User: How can a small binder grip a surface that mixes exposed aromatic rings with charges of both signs? The target is dTDP-4-dehydrorhamnose 3,5-epimerase from Flavobacteriales.

Target sequence: MELPGIIEGGKHSDDRGNLFFNRNFDASEIKRIYFIENKDIHFVRGWTGHKIEQRWFTASHGSFIIKLVTLEDFEKSKKEPQIFEFELNSKKLDIIHIPKGYATAIQSKETDSKLLVMADYRLGEINDDYRYPLDYFENL

Starting minibinder: MTLFAQRPEYAKEEDFAAMEQLLVDYERNGGDPEELARARRIFRGYLRMEAEDRANGLMDPELRQ

Predicted complex (target, then binder):
């Protein structure tokens, strides 16, 4: 099973302003994008997952805590799943890769945080949406 | 307990009745009380998700992201 991870990017500043860039990201697979803004820093959006589709998250503004759990762990009803946790900010163009088979929980760390989501399937192309209650696991 | 690993999309009242019946049957057949309590919590979570989806007009999967 592929592991999620950070694709590290950068930021360049000069008299024209800022350029946020990512030399390690190949956008050729991206077929869909959207933004997420949570209502406040207490709201957690999730669990949302895909078995076929991959996602890539980057913070265009503010910062986030992103938790991932495999869909397998939901389907097996594990009591204590393995949790992958990432902090994501907008200081440089870092991107979190979310492989197929993971569900995500998204929480803003500060007000006015905005998350760009990129995915490798078009809207409606496949039936691949899996959602679970936030309190599916007792200790999360 | 894998009974609730995945719920039907846009579940109807009869779908939730079927899920509730699985819990009743599990308890009747001497199911583990700890697993039953966990399954009931998850079931209530699915009911809450359905109610929130309806209240927010989230019948379109794109809007559920």
């Amino acid at each position: 099973m592929e592991l999620p991870g950070i694709i590290e990017g950068g930021k360049h500043s000069d008299d024209r302003g800022n350029l946020f860039f990512n030399r390690n990201f190949d956008a050729s697979e991206i077929k869909r994008i959207y933004f997420i803004e949570n209502k406040d820093i207490h709201f957690v959006r999730g669990w949302t997952g895909h078995k076929i589709e991959q996602r890539w998250f980057t913070a265009s503004h503010g910062s986030f805590i992103i938790k991932l759990v495999t869909l397998e762990d939901f389907e097996k009803s594990k009591k204590e799943p393995q949790i992958f946790e990432f902090e994501l900010n907008s200081k440089k163009l870092d991107i979190i890769h979310i492989p197929k088979g993971y569900a995500t929980a998204i929480q803003s760390k500060e007000t006015d945080s905005k998350l760009l989501v990129m995915a490798d399937y078009r809207l409606g192309e496949i039936n691949d949406d899996y959602r679970y209650p936030l309190d599916y696991f007792e200790n999360l | 307990m894998t009974l609730f690993a995945q719920r039907p999309e846009y579940a109807k009242e009869e779908d939730f009745a079927a899920m509730e019946q699985l819990l009743v049957d599990y308890e009747r057949n001497g199911g583990d009380p700890e697993e039953l309590a966990r399954a009931r919590r998850i079931f209530r979570g699915y009911l809450r998700m359905e109610a929130e989806d309806r209240a927010n007009g989230l019948m379109d999967p794109e809007l559920r992201q």

Model: It needs to cover the rings while giving nearby charges a partner or access to water. All structures and binding effects here come from prediction, not measurement.

User: Take the binder mutations Ala5Val/Gln6Trp/Arg41Glu. In helix 1, Ala5 touches target Glu75 and Gln6 touches Tyr130. Arg41, in helix 3, pairs with target Glu138 and hydrogen-bonds to the Asp135 and Tyr136 backbone.

Model: This design is a poorer predicted binder, with no reliable placement, so the start remains the running best. Glu41 would face an acid and cannot donate those hydrogen bonds, though the added bulk in helix 1 may also matter.

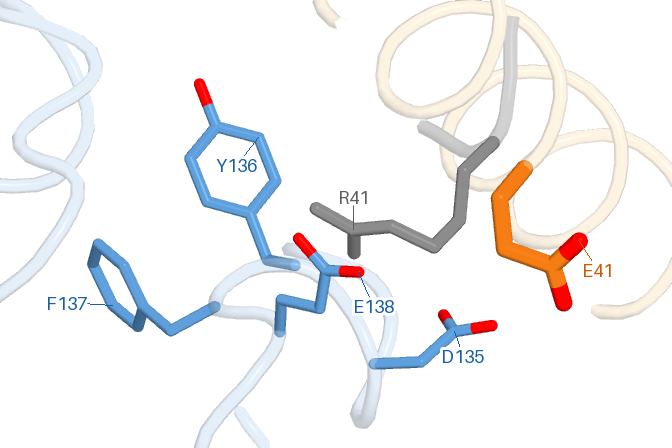
Arg41Glu near target Asp135, Tyr136 and Glu138, with the old side chain gray, the new one orange and target residues blue. Here and below, any dashes link polar atoms that lie close in one sampled model; the text goes by what most predictions agree on, which may be fewer bonds.

User: What about Lys12His/Gly45Ser/Tyr46Phe? Lys12 has no lasting contact. In helix 3, Gly45 grazes target Pro133 and Asp135, and Tyr46 rests on Pro133.

Model: These are predicted to strengthen binding and enter the running best. Ser45 packs on target Pro133 and hydrogen-bonds to Asp135, while Phe46 contacts Tyr132, Pro133 and Tyr136. Closer coverage of these rings probably helps, though no single mutation can be credited.

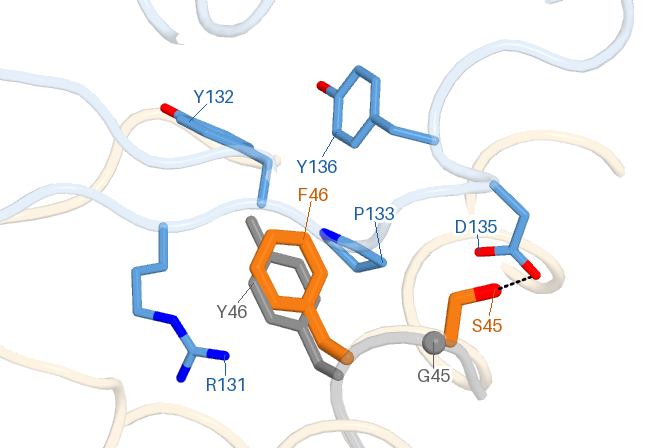
Tyr46Phe and Gly45Ser beside target Tyr132, Pro133, Asp135 and Tyr136.

User: And Leu3Val/Phe46Arg/Glu62Tyr? Leu3 brushes target Ser77, Phe46 covers those rings, and loop residue Glu62 touches target Leu123.

Model: The set is predicted to impair binding and is dropped. The binder shifts, and Arg46 keeps target Tyr132 and Pro133 but loses Tyr136, while Tyr62 still touches Leu123. A charge may suit the ring patch poorly.

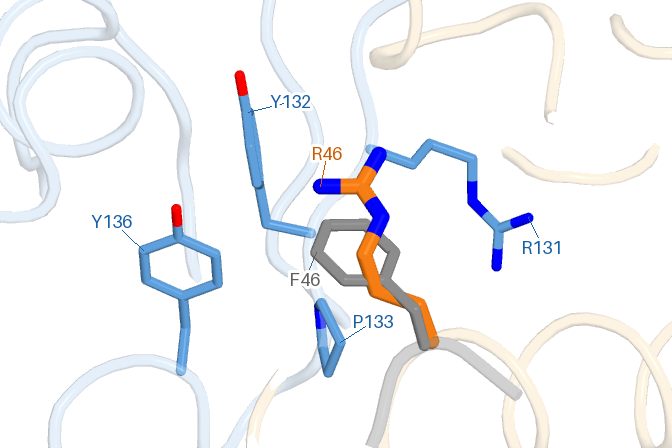
Phe46Arg with target Tyr132, Pro133 and Tyr136.

User: What does Ser45Tyr do alone, replacing the serine against target Pro133 and Asp135?

Model: It brings a large predicted loss and is discarded. No dependable complex emerges, probably because a space that accepts glycine or serine cannot hold a ring.

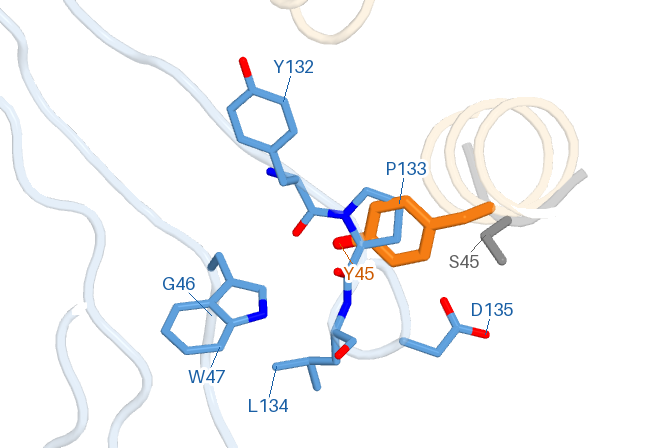
Ser45Tyr laid onto the earlier pose, near target Trp47, Pro133 and Asp135.

User: How about Leu63Phe, in the tail, where the leucine has no stable target contact?

Model: It is predicted to be advantageous and joins the running best. Phe63 makes no stable contact either, but neighboring Arg64 gains a salt bridge to target Asp129 and eases away from the like charge of Arg131. The effect seems indirect, perhaps through tail positioning.

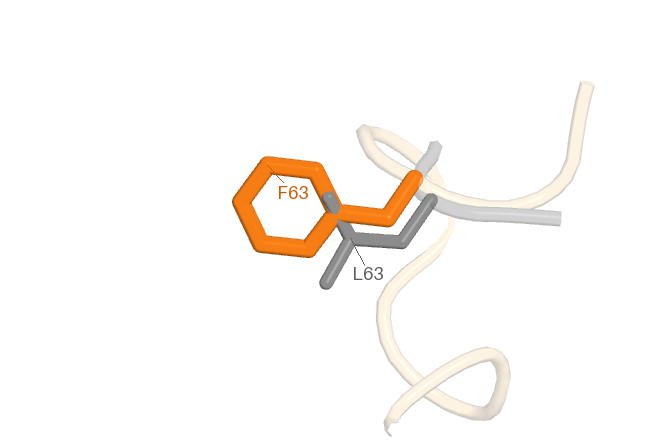
Leu63Phe, with no target residue close enough to draw.

User: Consider Met1Ser/Ile42Val/Phe46Arg. Met1 skims target Glu75 to Ser77, Ile42 in helix 3 lies on Tyr136, and Phe46 covers the ring patch.

Model: This is a much poorer predicted binder and is set aside. The binder moves, with Val42 meeting target Glu75 and Arg46 only grazing Tyr130 to Tyr132. Binder Arg38 and Arg41 lose hydrogen bonds to the target backbone. Disruption of the nonpolar center is a plausible cause.

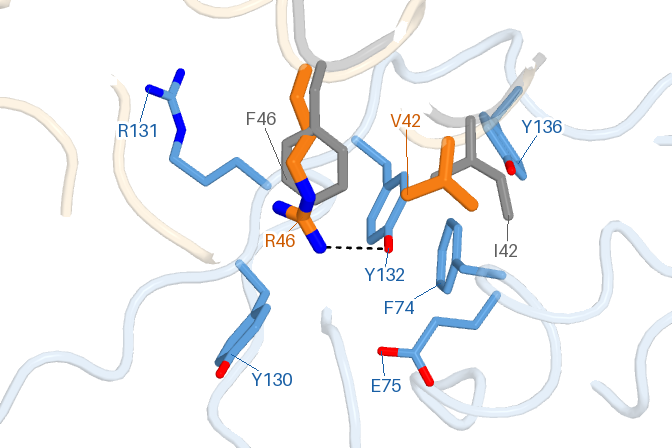
Phe46Arg and Ile42Val near target Glu75, Tyr132 and Tyr136, with the old binder laid onto the new pose.

User: What happens with Arg41Lys/Pro61Arg? Arg41 holds target Glu138 and the nearby backbone, while Pro61 in the tail brushes Leu123 and Asp129.

Model: The pair is predicted to weaken binding and is not kept. Lys41 hardly reaches target Glu138 and loses the backbone bonds, suggesting that arginine's branched tip matters beyond its charge. Arg61 bonds to target Asn127 and pairs with Asp129, but binder Arg64 loses its own bridge there.

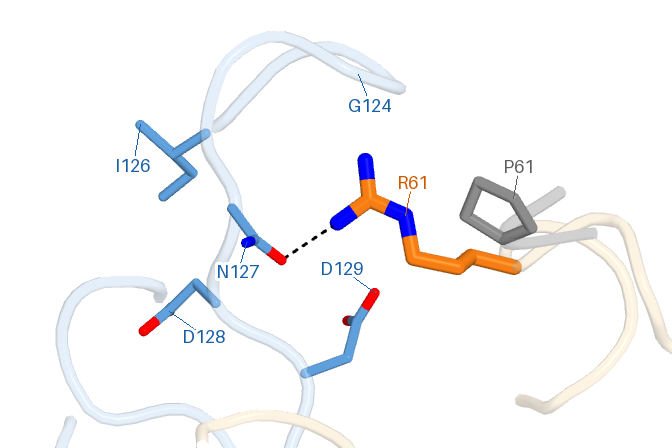
Pro61Arg beside target Asn127 and Asp129.

User: And Leu58Gln/Arg64Gln/Gln65Asp in the tail? Leu58 has no regular contact, Arg64 pairs with target Asp129, and Gln65 hydrogen-bonds to Tyr34, His50 and Asp129.

Model: A predicted loss leaves the running best unchanged. Asp65 gains a salt bridge to target Arg45 and a backbone-mediated bond to His50, but gives up glutamine's side-chain network. Gln64 scarcely reaches target Asp129. The new bridge apparently cannot compensate.

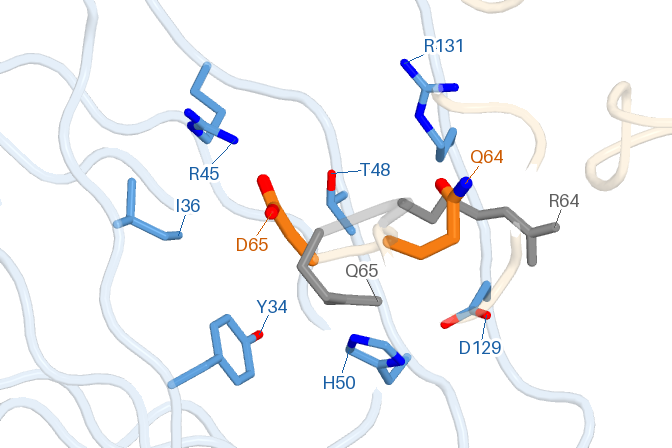
Gln65Asp and Arg64Gln among target Tyr34, Arg45, His50 and Asp129.

User: How does Met1Phe/Ile42Val/Asp53Glu fare? Met1 skims the target around Ser77, Ile42 lies on Tyr136, and Asp53 in helix 3 pairs with Arg131.

Model: It is predicted to be damaging and is dropped. Val42 and Glu53 keep their partners, and the Phe1 backbone bonds to target Ser77. Binder Arg38 loses target Lys79 and binder Arg64 nears target Arg131, but the contacts offer no clear explanation.

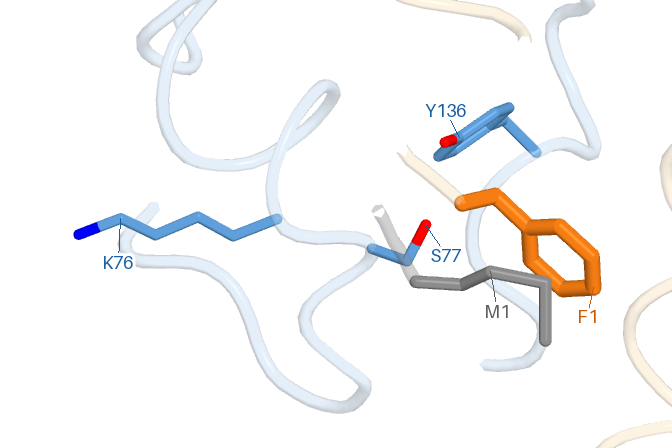
Phe replacing Met in Met1Phe, near target Lys76, Ser77 and Tyr136.

User: What about Pro8Ile/Arg38Asp? Pro8 in helix 1 touches target Asn127 and Tyr130. Arg38 in helix 3 bonds to the target's Ser77 backbone and lies against Lys79.

Model: Binding is predicted to weaken, so neither stays. The binder shifts, bringing Ile8 onto target Glu75 and Tyr132. Asp38 loses the backbone bond and sits near target Glu138, where repulsion is likely.

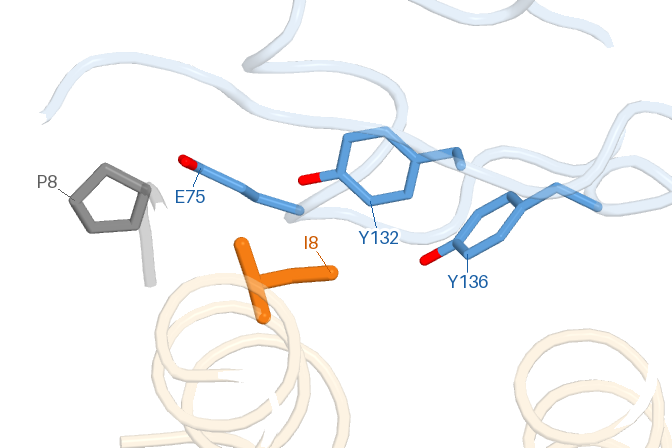
Pro8Ile near target Glu75, Tyr132 and Tyr136, with the old binder laid onto the new pose.

User: Take Arg41Trp/Arg48Ala, both in helix 3. These arginines pair with target Glu138 and Asp135, respectively.

Model: The pair is predicted to impair binding severely and is discarded. The binder finds no credible position, plausibly because both target acids lose their partners.

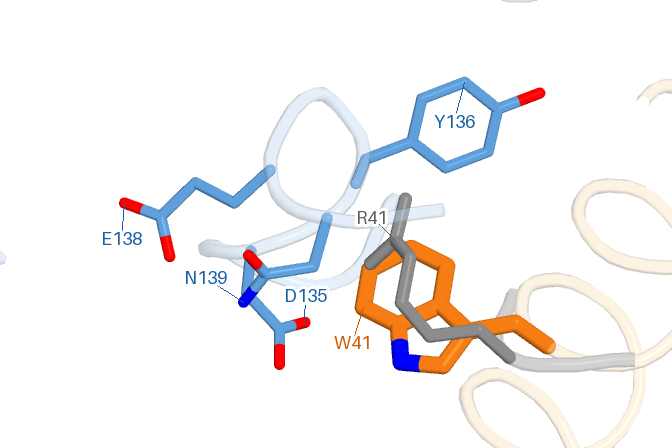
Arg41Trp beside target Asp135, Tyr136 and Glu138.

User: And Ile42Lys/Arg64Lys? Ile42 lies on target Tyr136, and Arg64 contacts Asp129 and Arg131.

Model: The predicted loss is large, and the running best stands. With no trustworthy complex, the cause is uncertain. Lys42 would put a charge into the nonpolar center, and Lys64 may hold target Asp129 less well.

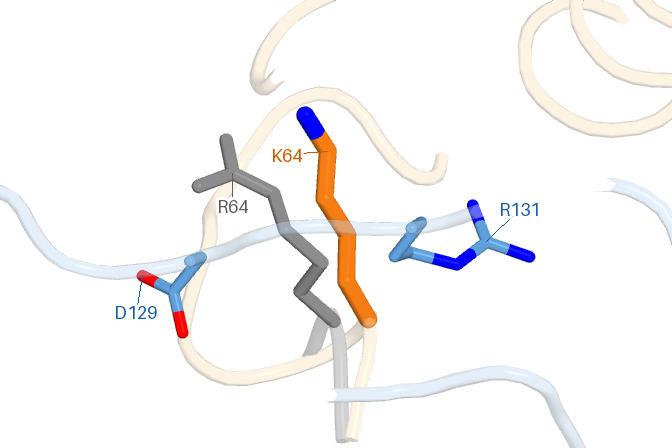
Arg64Lys near target Asp129 and Arg131.

User: What of Pro8Asn/Glu14Arg/Asp25Glu? Pro8 touches target Asn127 and Tyr130, while Glu14 in a loop and Asp25 in helix 2 have no lasting contacts.

Model: This better predicted binder becomes the running best. The pose changes, and Asn8 hydrogen-bonds to target Tyr136 and the Phe74 backbone. Binder Phe4, Arg7 and His12 now engage target Ser77, Tyr136 and Tyr130, respectively. Broader contact from helix 1 may outweigh the loss of Arg64's salt bridge.

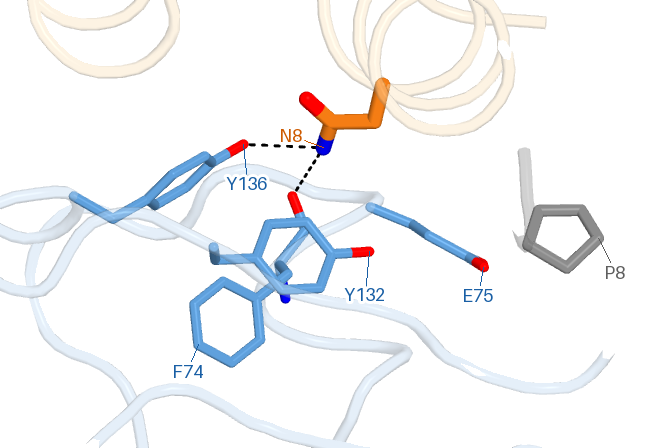
Pro8Asn among target Phe74, Glu75, Tyr132 and Tyr136, with the old binder laid onto the new pose.

User: How about Glu35Asp/Ser45Gly/Pro61Ser? Glu35 in helix 3 grazes target Lys79, Ser45 bonds to Asp135, and Pro61 brushes Asp129.

Model: They are predicted to be tolerated, with little change, and are not carried forward. Asp35 and Ser61 make no steady contact, and Gly45 loses the bond to target Asp135. Smallness at position 45 seems more important than the hydroxyl.

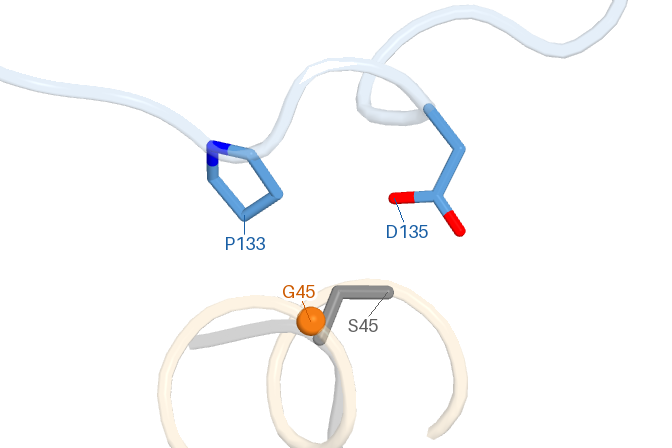
Ser45Gly beside target Pro133 and Asp135.

User: And Tyr26His/Glu50Asp, in helices 2 and 3, where neither residue consistently touches the target?

Model: They give a predicted gain and enter the running best. Neither new residue engages the target. Binder Asn8 trades its earlier hydrogen bonds for one to the target's Glu75 backbone, and binder Arg64 settles against target Asp129. Why these mutations cause that is unclear.

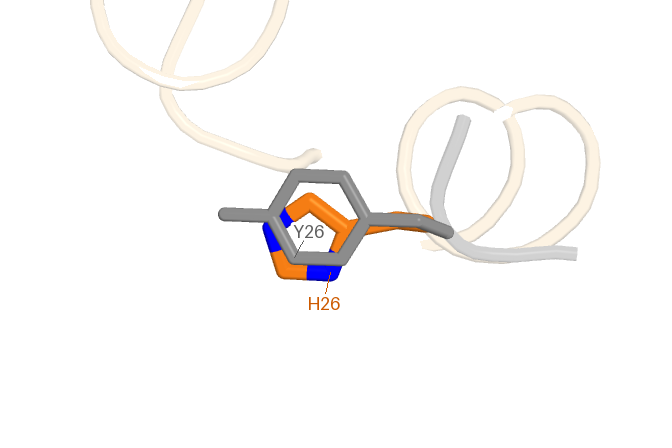
Tyr26His, with no target residue near enough to show.

User: What does Asn8Arg/Met49Gln do? Asn8 bonds to the target's Glu75 backbone, and Met49 in helix 3 lies across Arg131, Tyr132 and Pro133.

Model: It is predicted to be very damaging and is dropped. Arg8 loses target Glu75 and approaches the positive Lys51. Gln49 bonds to the target's Tyr132 backbone but no longer packs on that residue. Repulsion and lost nonpolar coverage could both contribute.

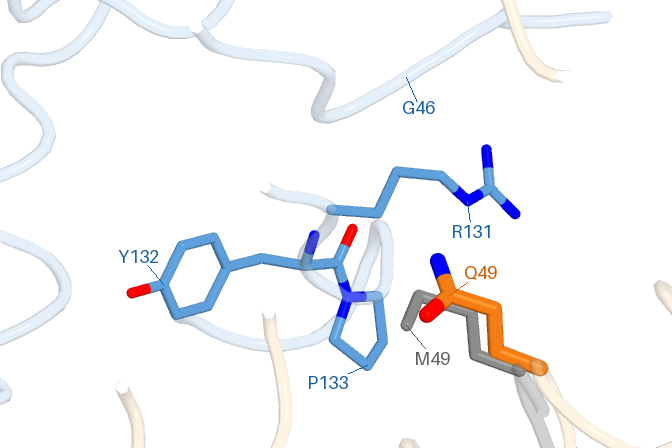
Met49Gln beside target Arg131, Tyr132 and Pro133.

User: Which design is best overall, and what does this target want?

Model: The best combines Lys12His/Gly45Ser/Tyr46Phe, Leu63Phe, Pro8Asn/Glu14Arg/Asp25Glu and Tyr26His/Glu50Asp. It is a far better predicted binder than the start, with a confidently modelled interface.

Its sequence is: MTLFAQRNEYAHERDFAAMEQLLVEHERNGGDPEELARARRIFRSFLRMDAEDRANGLMDPEFRQ

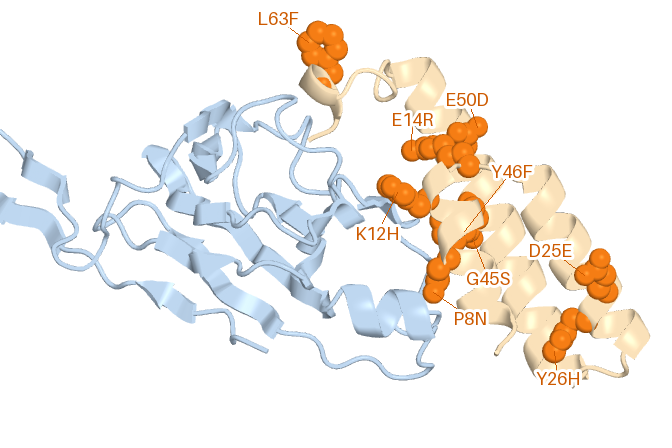
The whole final complex, with the target pale blue, the binder pale orange and side chains that differ from the start as orange spheres.

The predictions favor a nonpolar center on helix 3, where binder Ile42, Phe46 and Met49 cover target Tyr132, Pro133 and Tyr136, with a small residue at position 45. Around it, binder Arg41 and Arg48 pair with target Glu138 and Asp135, binder Asp53 pairs with target Arg131, and binder Arg38 bonds to the target's Ser77 and Lys78 backbone.

At the edges, they favor polar contacts: binder Arg7 with target Ser77 and Tyr136, Asn8 with target Glu75, Arg64 with target Asp129, and Gln65 with target Tyr34, His50 and Asp129.

They disfavor bulk at binder position 45, positive charge at 8, 42 or 46, acids at 38 or 41, and even lysine in place of Arg41. Only the bulk at 45 is tested alone, so the other cautions are inferences from combined mutations.